# Side-chain swaps in a minibinder for a UpxY antiterminator

The target is a UpxY family transcription antiterminator from Mucilaginibacter.

Target sequence: MELKWYAVYTRSRWEKKVVDHLNKANLENYCPLNKVLKDWSDRKKLVEEPLFRSYVFVRVSEKQMNAVRLVYGVVNFVYWLGKPAVISDKEIEIIKQFLVEYNNVKLEKAVIRIKDNIKIIKGPFKDMEGNVISLNKKKIKVLIPSLQYILTAEIEKDDVTVLERPNISNQ

Starting binder: QSPGFFLFLLFLLSLMHDYLEDAFESGDFDEEEFEEMLEYFRELAEEAGFSEEYIDNMMEQLREMEKEFEQQ

Predicted structure:
Amino acid sequence: MELKWYAVYTRSRWEKKVVDHLNKANLENYCPLNKVLKDWSDRKKLVEEPLFRSYVFVRVSEKQMNAVRLVYGVVNFVYWLGKPAVISDKEIEIIKQFLVEYNNVKLEKAVIRIKDNIKIIKGPFKDMEGNVISLNKKKIKVLIPSLQYILTAEIEKDDVTVLERPNISNQ
Amino acid sequence: QSPGFFLFLLFLLSLMHDYLEDAFESGDFDEEEFEEMLEYFRELAEEAGFSEEYIDNMMEQLREMEKEFEQQ
Repeated sequence: MELKWYAVYTRSRWEKKVVDHLNKANLENYCPLNKVLKDWSDRKKLVEEPLFRSYVFVRVSEKQMNAVRLVYGVVNFVYWLGKPAVISDKEIEIIKQFLVEYNNVKLEKAVIRIKDNIKIIKGPFKDMEGNVISLNKKKIKVLIPSLQYILTAEIEKDDVTVLERPNISNQ
Repeated sequence: QSPGFFLFLLFLLSLMHDYLEDAFESGDFDEEEFEEMLEYFRELAEEAGFSEEYIDNMMEQLREMEKEFEQQ
């Protein structure tokens, strides 16, 4: 029986508890966590939140699917066209690499603007292209189409190069 | 089919699940707001280049999620 990645949806805010229960049942699983800086009354705190709230990935055979359904906090598999949706090993690895290597790349200078097309020149996403959707002093938020329309990364400005720029001096 | 459709689907399911949970817990569910969100999600999927068949099924699945929240 072949092991495949599936997604399950869970009771709200139970993702970590579901992971614990899956581990106790010896069912391979993955709950990707995003590190988010939250404002608390008089300071900022780094908090880990599920990237996909209410969802956990499981890697199981078809005969293990009923065992997954019985895990406390699991509501059901995510279905597609009447069957549990299968997520490729490569898609799972892309998520893992995205979350591990997030923010950790080094610096060149550039003048980068919102909507610029950029190419990533360092790190695990090297040679990928994307669009700048926000800026701060040291980082840009980039929409990377090859990782899906919604997925975004904060990437160091030095780790990208601008491919083509609108000619704003053309007046 | 385009690579990564199921990750796209999961992002939208997760966003909708979060929205519906908050709206029904607070009693603030607004059907017009829900329909506007669905239209936005359809536009995103069309811009991403997914097939109409996949987009239509995604939209149906999102609508079924809302019905499940009403039954709770």

Every structure and every effect on binding here is a computed prediction, not a measurement.

## 1. L10I + F50Y

Q: Does the binder with L10I + F50Y hold onto the target as well as the starting design, our first reference?

A: Yes, about as well, the prediction says. In a shifted pose, binder I10 keeps most of leucine's hydrophobic pocket, target A7, Y55, F57, V78 and I87, but leaves F52. Binder Y50, in a loop, only grazes target Q148. The reference stays.

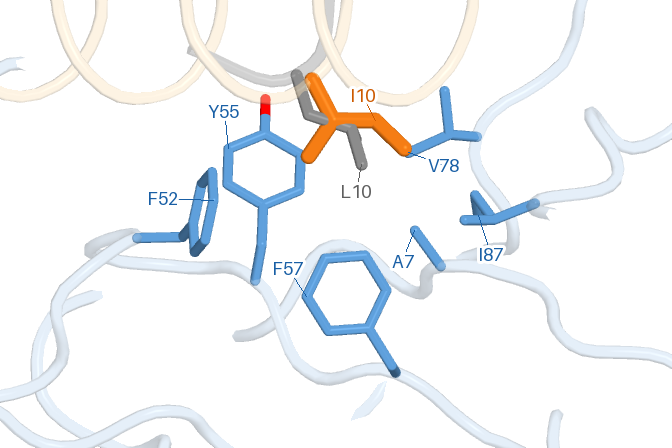
L10I among target A7, F52, Y55, F57, V78 and I87, with the old side chain gray, the new one orange and target residues blue. Here and below, any dashes link polar atoms that lie close in one sampled model; some don't hold up in repeat predictions, and the text doesn't count them.

## 2. L9Q + L13Q + F50L

Q: Should we expect L9Q + L13Q + F50L to leave binding intact, or change it?

A: Expect a change for the worse, with no reliable placement on the target. In the binder's first helix, L9 lay against target W80 and L13 brushed Y55 and V78. Polar glutamines may suit that greasy surface poorly. The reference stands.

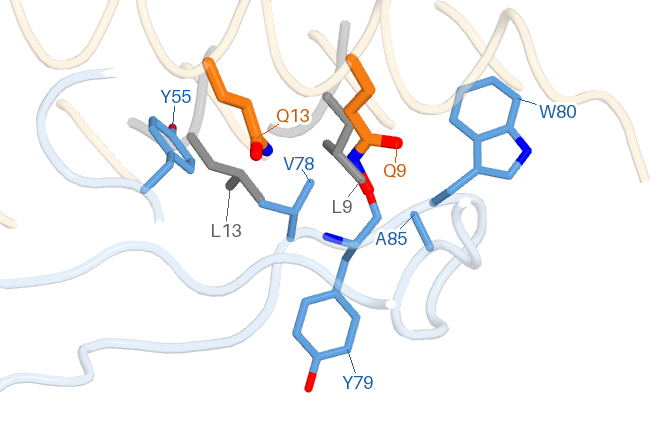
L9Q and L13Q near target Y55, V78 and W80.

## 3. L10I + H17E + E21F + L44M

Q: What does L10I + H17E + E21F + L44M do to binding?

A: It greatly strengthens predicted binding, and this mutant becomes the reference. Binder E17 keeps histidine's contacts with target Y9 and S54 and adds a hydrogen bond to S12. Binder F21 trades a hydrogen bond to target S12 for packing against S12 and R13, while binder M44, in the second helix, reaches target K109.

The pose moves, and binder D18 and D22 form salt bridges with target R13. Acids and an aromatic ring plausibly suit this arginine. Binder I10 stays in its pocket, and since L10I also appeared in a neutral mutant, the other swaps probably matter more.

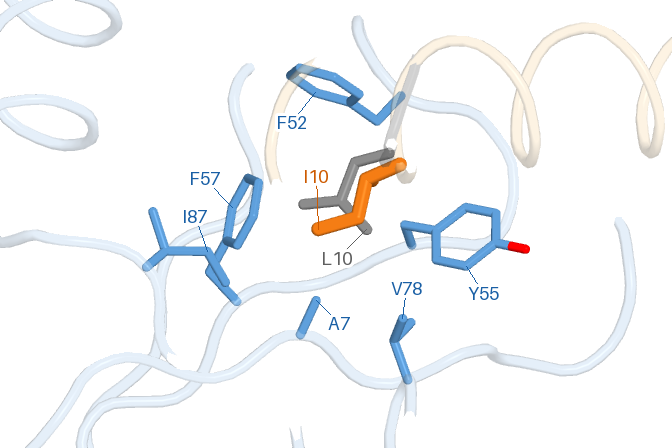
L10I beside target F52, Y55, F57, V78 and I87.

## 4. F6P + L7I + F8I + F21E

Q: Does F6P + L7I + F8I + F21E favour or disfavour binding?

A: It strongly disfavours predicted binding, and no trustworthy pose emerges. Binder F6 covered target W80, A85 and V86, with L7 nestled beside F57, I87 and I95. Proline may distort the first helix, and F21E removes the ring from target R13. We keep the reference.

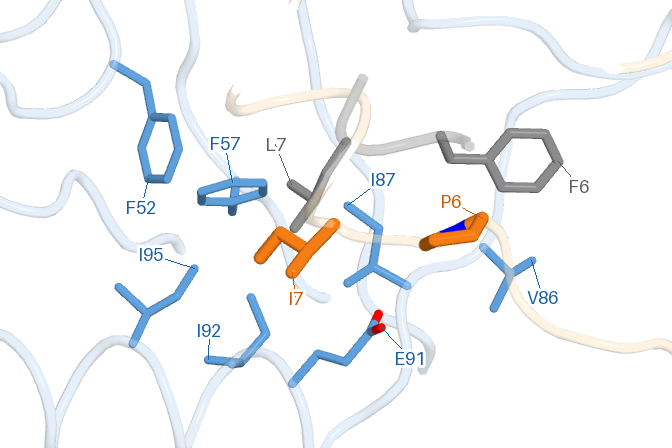
L7I and F6P near target F57, V86, I87 and I95.

## 5. F8V + S14E + F21A + D22N

Q: If we introduce F8V + S14E + F21A + D22N, what happens to binding?

A: Predicted binding drops sharply, leaving the pose uncertain and the reference unchanged. Binder S14 fitted against target F52 and Y55 and hydrogen-bonded to the R53 backbone, where glutamate may be too large. The mutant also gives up the ring and an acid that engaged target R13.

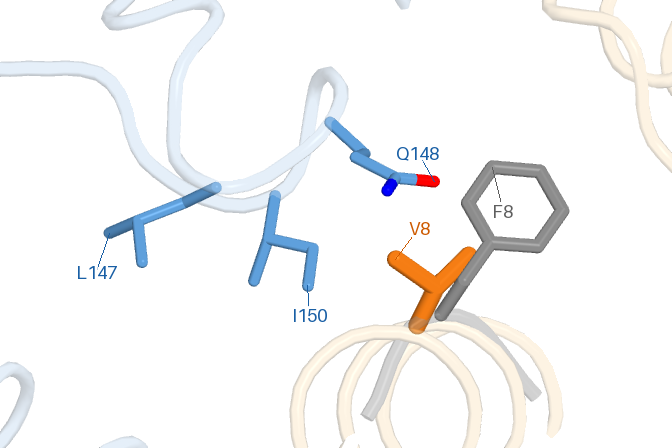
F8V near target L147, Q148 and I150, with the mutant laid onto the reference pose.

## 6. S14H + M58A

Q: Is S14H + M58A enhancing, neutral or detrimental for affinity?

A: Strongly detrimental in the model, which cannot settle on a pose. Binder M58, in the third helix, only skimmed target W80, so suspicion falls on histidine crowding serine's niche by target F52 and Y55. Neither swap is kept.

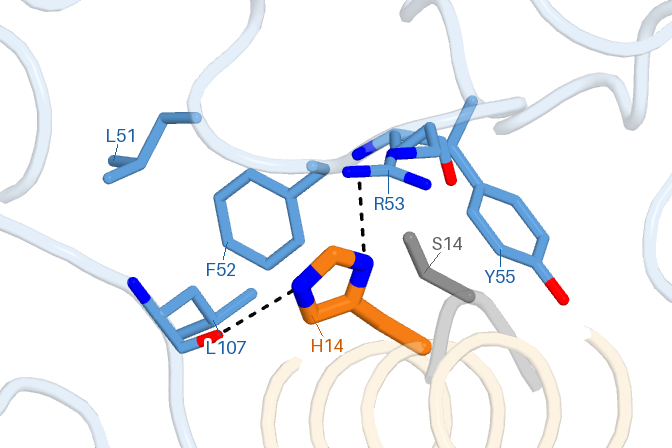
S14H beside target F52, R53 and Y55.

## 7. L7V + L9K + I10K + L13F

Q: Does the L7V + L9K + I10K + L13F mutant hold on as well as the reference?

A: No, its predicted hold is far weaker, with no dependable pose. Lysines replace binder L9, on target W80, and binder I10, in the hydrophobic pocket. Burying a charge there is probably costly. The reference remains.

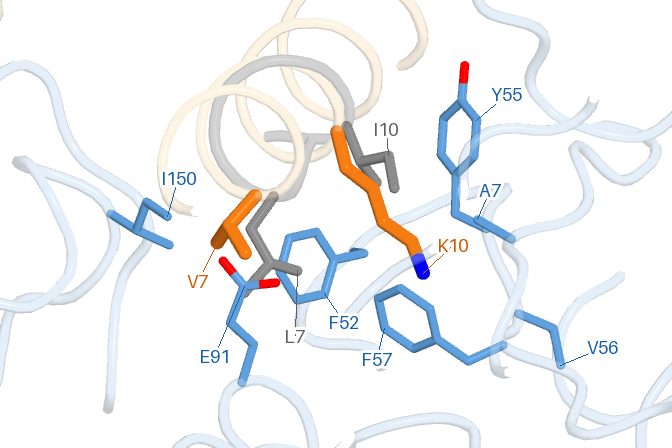
L7V and I10K near target A7, F52, Y55 and F57, with the mutant laid onto the reference pose.

## 8. F8L + I10L + E17N + Q61R

Q: Should F8L + I10L + E17N + Q61R leave binding intact, or change it?

A: The predicted change is much for the worse, and the placement is unreliable. Leucine already fitted binder position 10 at the start. Likelier causes are disturbed hydrogen bonds, from binder E17 to target S12 and S54, or from binder Q61 to the target Y79 backbone. Nothing carries forward.

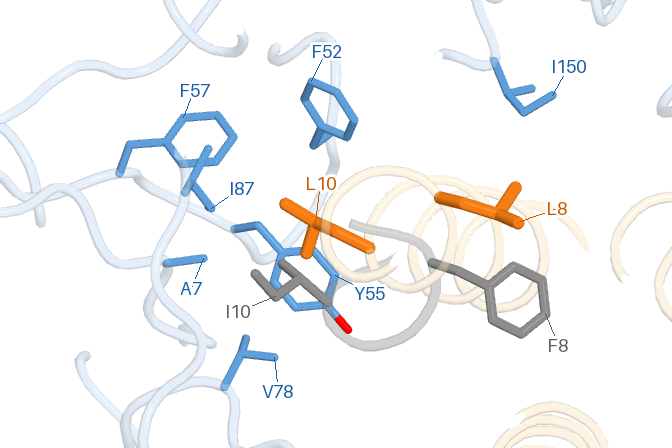
I10L and F8L near target F52, Y55, F57 and I150.

## 9. F6A + S14W

Q: What does F6A + S14W do to binding?

A: It greatly weakens modelled binding, and no convincing pose results. Alanine offers less to cover target W80, A85 and V86, while tryptophan probably overfills the space by target F52 and Y55. The reference holds.

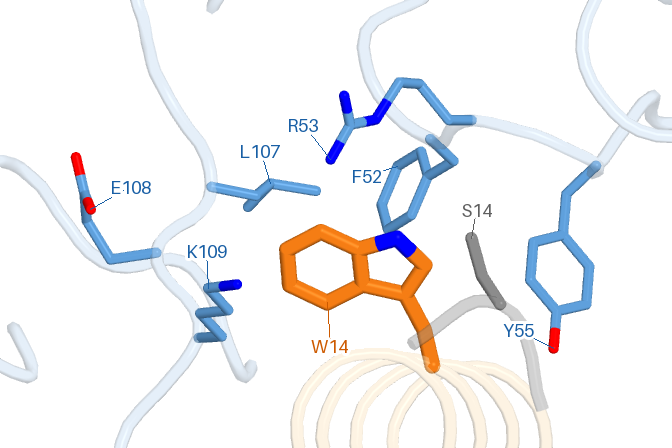
S14W near target F52, R53, Y55 and L107.

## 10. F5M + E68Y

Q: Does F5M + E68Y favour or disfavour binding?

A: It favours predicted binding and gives a new reference. Binder M5 rests on target W80 as phenylalanine did. Binder Y68 reaches target Y9 from the third helix, where glutamate made no lasting contact. That aromatic pairing may help, though the pose also shifts, bringing binder Y40 to target K115.

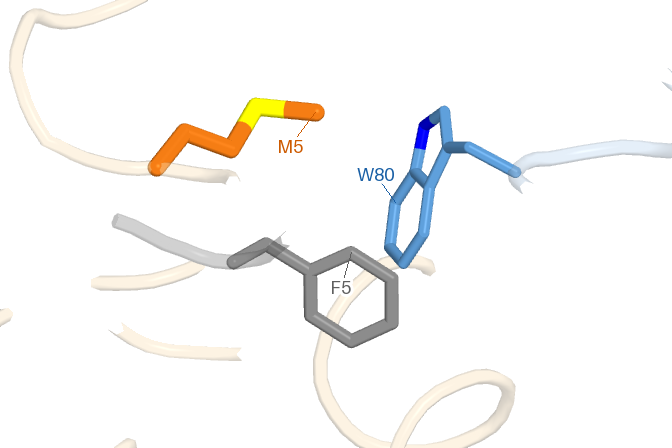
F5M against target W80.

## 11. F6Q + I10D + L13F + E53Q

Q: If we introduce F6Q + I10D + L13F + E53Q, what happens to binding?

A: Computed binding falls steeply, without a credible pose. Aspartate at binder position 10 would bury a charge among target Y55, F57 and V78, and glutamine replaces a ring that covered target W80 and I87. Both plausibly hurt, and the reference stays.

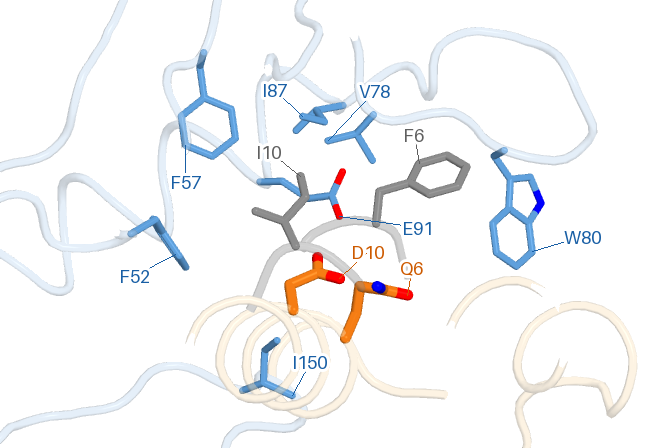
I10D and F6Q near target F57, V78, W80 and I87, with the mutant laid onto the reference pose.

## 12. F6V + F8I

Q: Is F6V + F8I enhancing, neutral or detrimental?

A: Detrimental to predicted affinity. Binder V6 keeps target W80, A85 and I87 but loses V86, while binder I8 still meets target I150. As the pose moves, binder L7 loses target F52 and its backbone hydrogen bond to E91, which may contribute. The reference is retained.

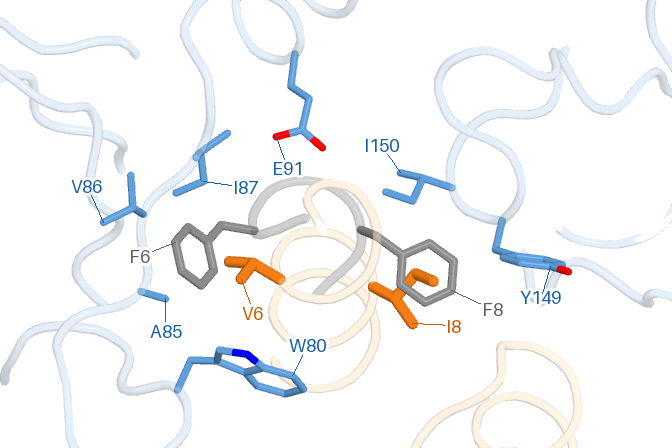
F6V and F8I near target W80, A85, I87 and I150.

## 13. F6V + L7I + Y40E

Q: Does the F6V + L7I + Y40E mutant hold on as well as the reference?

A: Yes, even better by prediction, so it takes over as reference. Binder V6 touches target A85 and I87. Binder I7 exchanges leucine's packing on target F52 and I95 for F57, I87, E91 and I150, perhaps a snugger fit. Binder E40 gives up tyrosine's contacts with target K115, V132 and I133, which appear dispensable.

F6V and L7I each appeared in weaker mutants, so their effects may depend on the accompanying swaps.

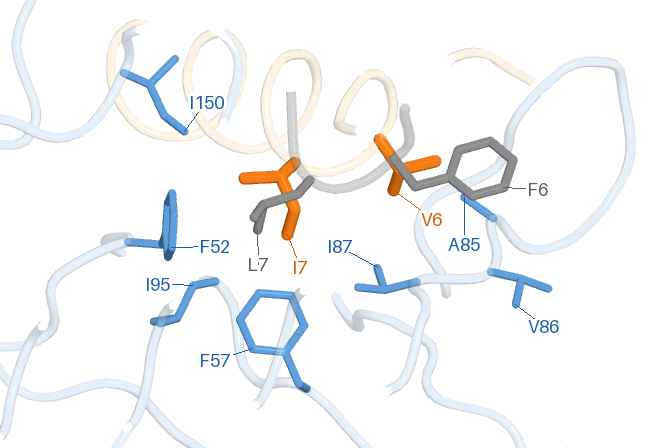
L7I and F6V near target F57, A85, I87 and I150.

## 14. F11Y + E17D + F21E + M59E

Q: Should F11Y + E17D + F21E + M59E leave binding intact, or change it?

A: Expect a change for the worse. Binder Y11 adds hydrogen bonds to the backbone of target E108 and K109, and binder E21 pairs with target R53. But the shorter binder D17 loses the salt bridge to target R13, as does binder D18, and the ring on R13 is gone. Releasing that arginine may outweigh the gains. The reference stands.

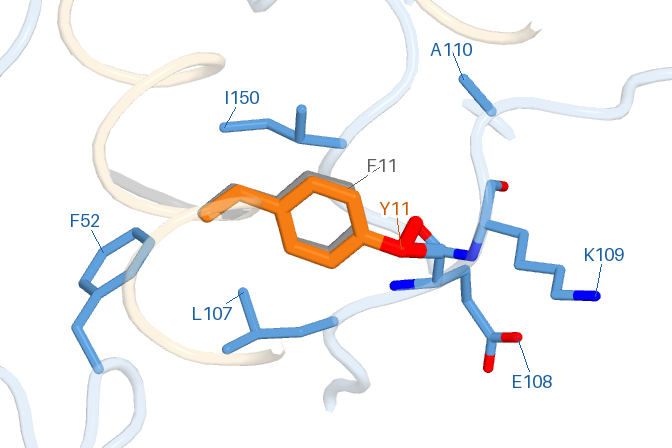
F11Y beside target L107, E108, K109 and I150.

## 15. F11K + S14D

Q: What does F11K + S14D do to binding?

A: It severely weakens predicted binding and leaves the pose unresolved. Binder F11 lay against target L107 and I150, and binder S14 against target F52 and Y55. Both swaps bring charge to largely nonpolar neighbours, a likely penalty. Neither is kept.

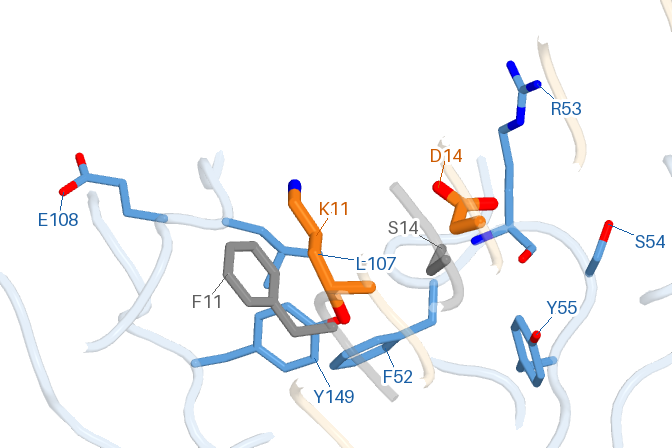
F11K and S14D near target F52, R53, Y55 and L107.

## 16. E47I + Q61V + Y68W

Q: Does E47I + Q61V + Y68W favour or disfavour binding?

A: It disfavours binding in the model. Binder W68 keeps target Y9 and adds V75, while binder I47 only brushes target A110 and V111. Valine's side chain cannot make binder Q61's hydrogen bond to the target Y79 backbone, a plausible cause of the loss. The reference remains.

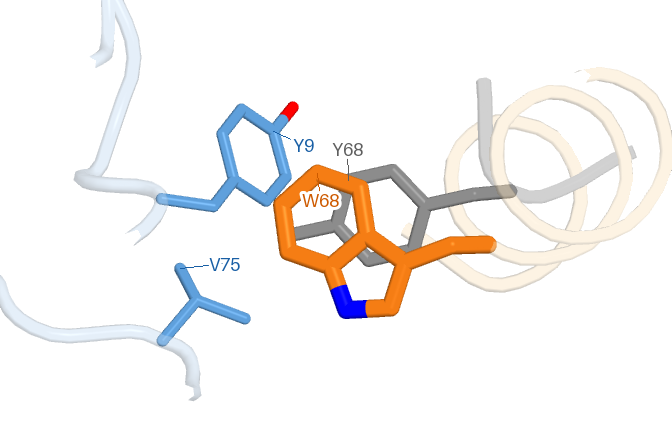
Y68W against target Y9 and V75.

## 17. F11A + K67E

Q: If we introduce F11A + K67E, what happens to binding?

A: Predicted binding increases, and both swaps are kept. Binder A11 retains target L107 and I150, trading E108 for F52. Binder L15 now reaches target L107, and binder F41 reaches target K109, so the smaller side chain may let the helices settle closer. Binder position 67 makes no lasting contact either way, though its charge reversal could contribute.

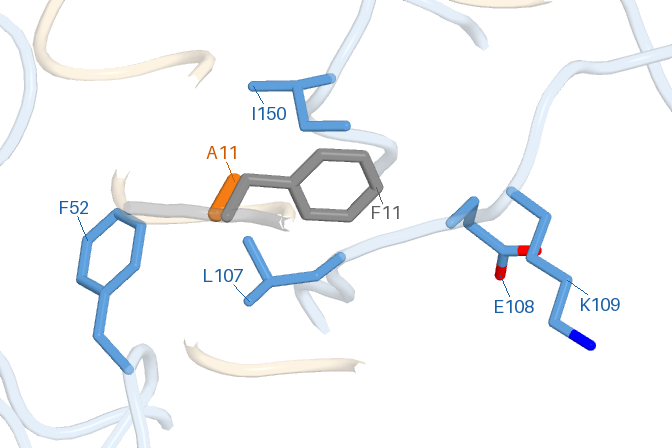
F11A near target F52, L107 and I150.

## What this target wants

The best design carries F5M + F6V + L7I + L10I + F11A + H17E + E21F + Y40E + L44M + K67E + E68Y. Its modelled interface is confident, and its predicted binding far exceeds the starting design's.

Final binder: QSPGMVIFLIALLSLMEDYLFDAFESGDFDEEEFEEMLEEFREMAEEAGFSEEYIDNMMEQLREMEEYFEQQ

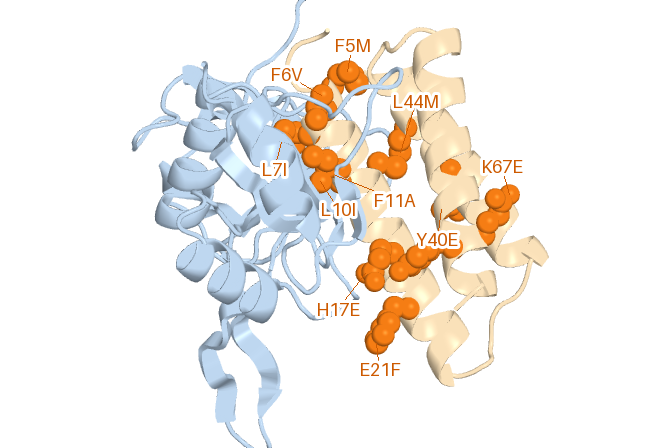
The final complex, with the target pale blue, the binder pale orange and side chains that differ from the start as orange spheres.

No swap was tested alone, so these preferences are inferred. The predictions favour a hydrophobic first helix, with isoleucine at binder positions 7 and 10 against target F57, I87 and their neighbours, and nonpolar residues at 5, 6 and 9 along target W80 and A85. They favour small side chains near target F52: alanine at binder position 11 and serine at 14.

Further along, they favour binder E17, D18, F21 and D22 around target R13. Support comes from binder M44 on target K109, binder Q61 bonding to the target Y79 backbone, and binder Y68, introduced beside target Y9.

The predictions argue against charge at binder positions 9, 10 or 11, proline at 6, anything larger than serine at 14, and giving up F21 or Q61.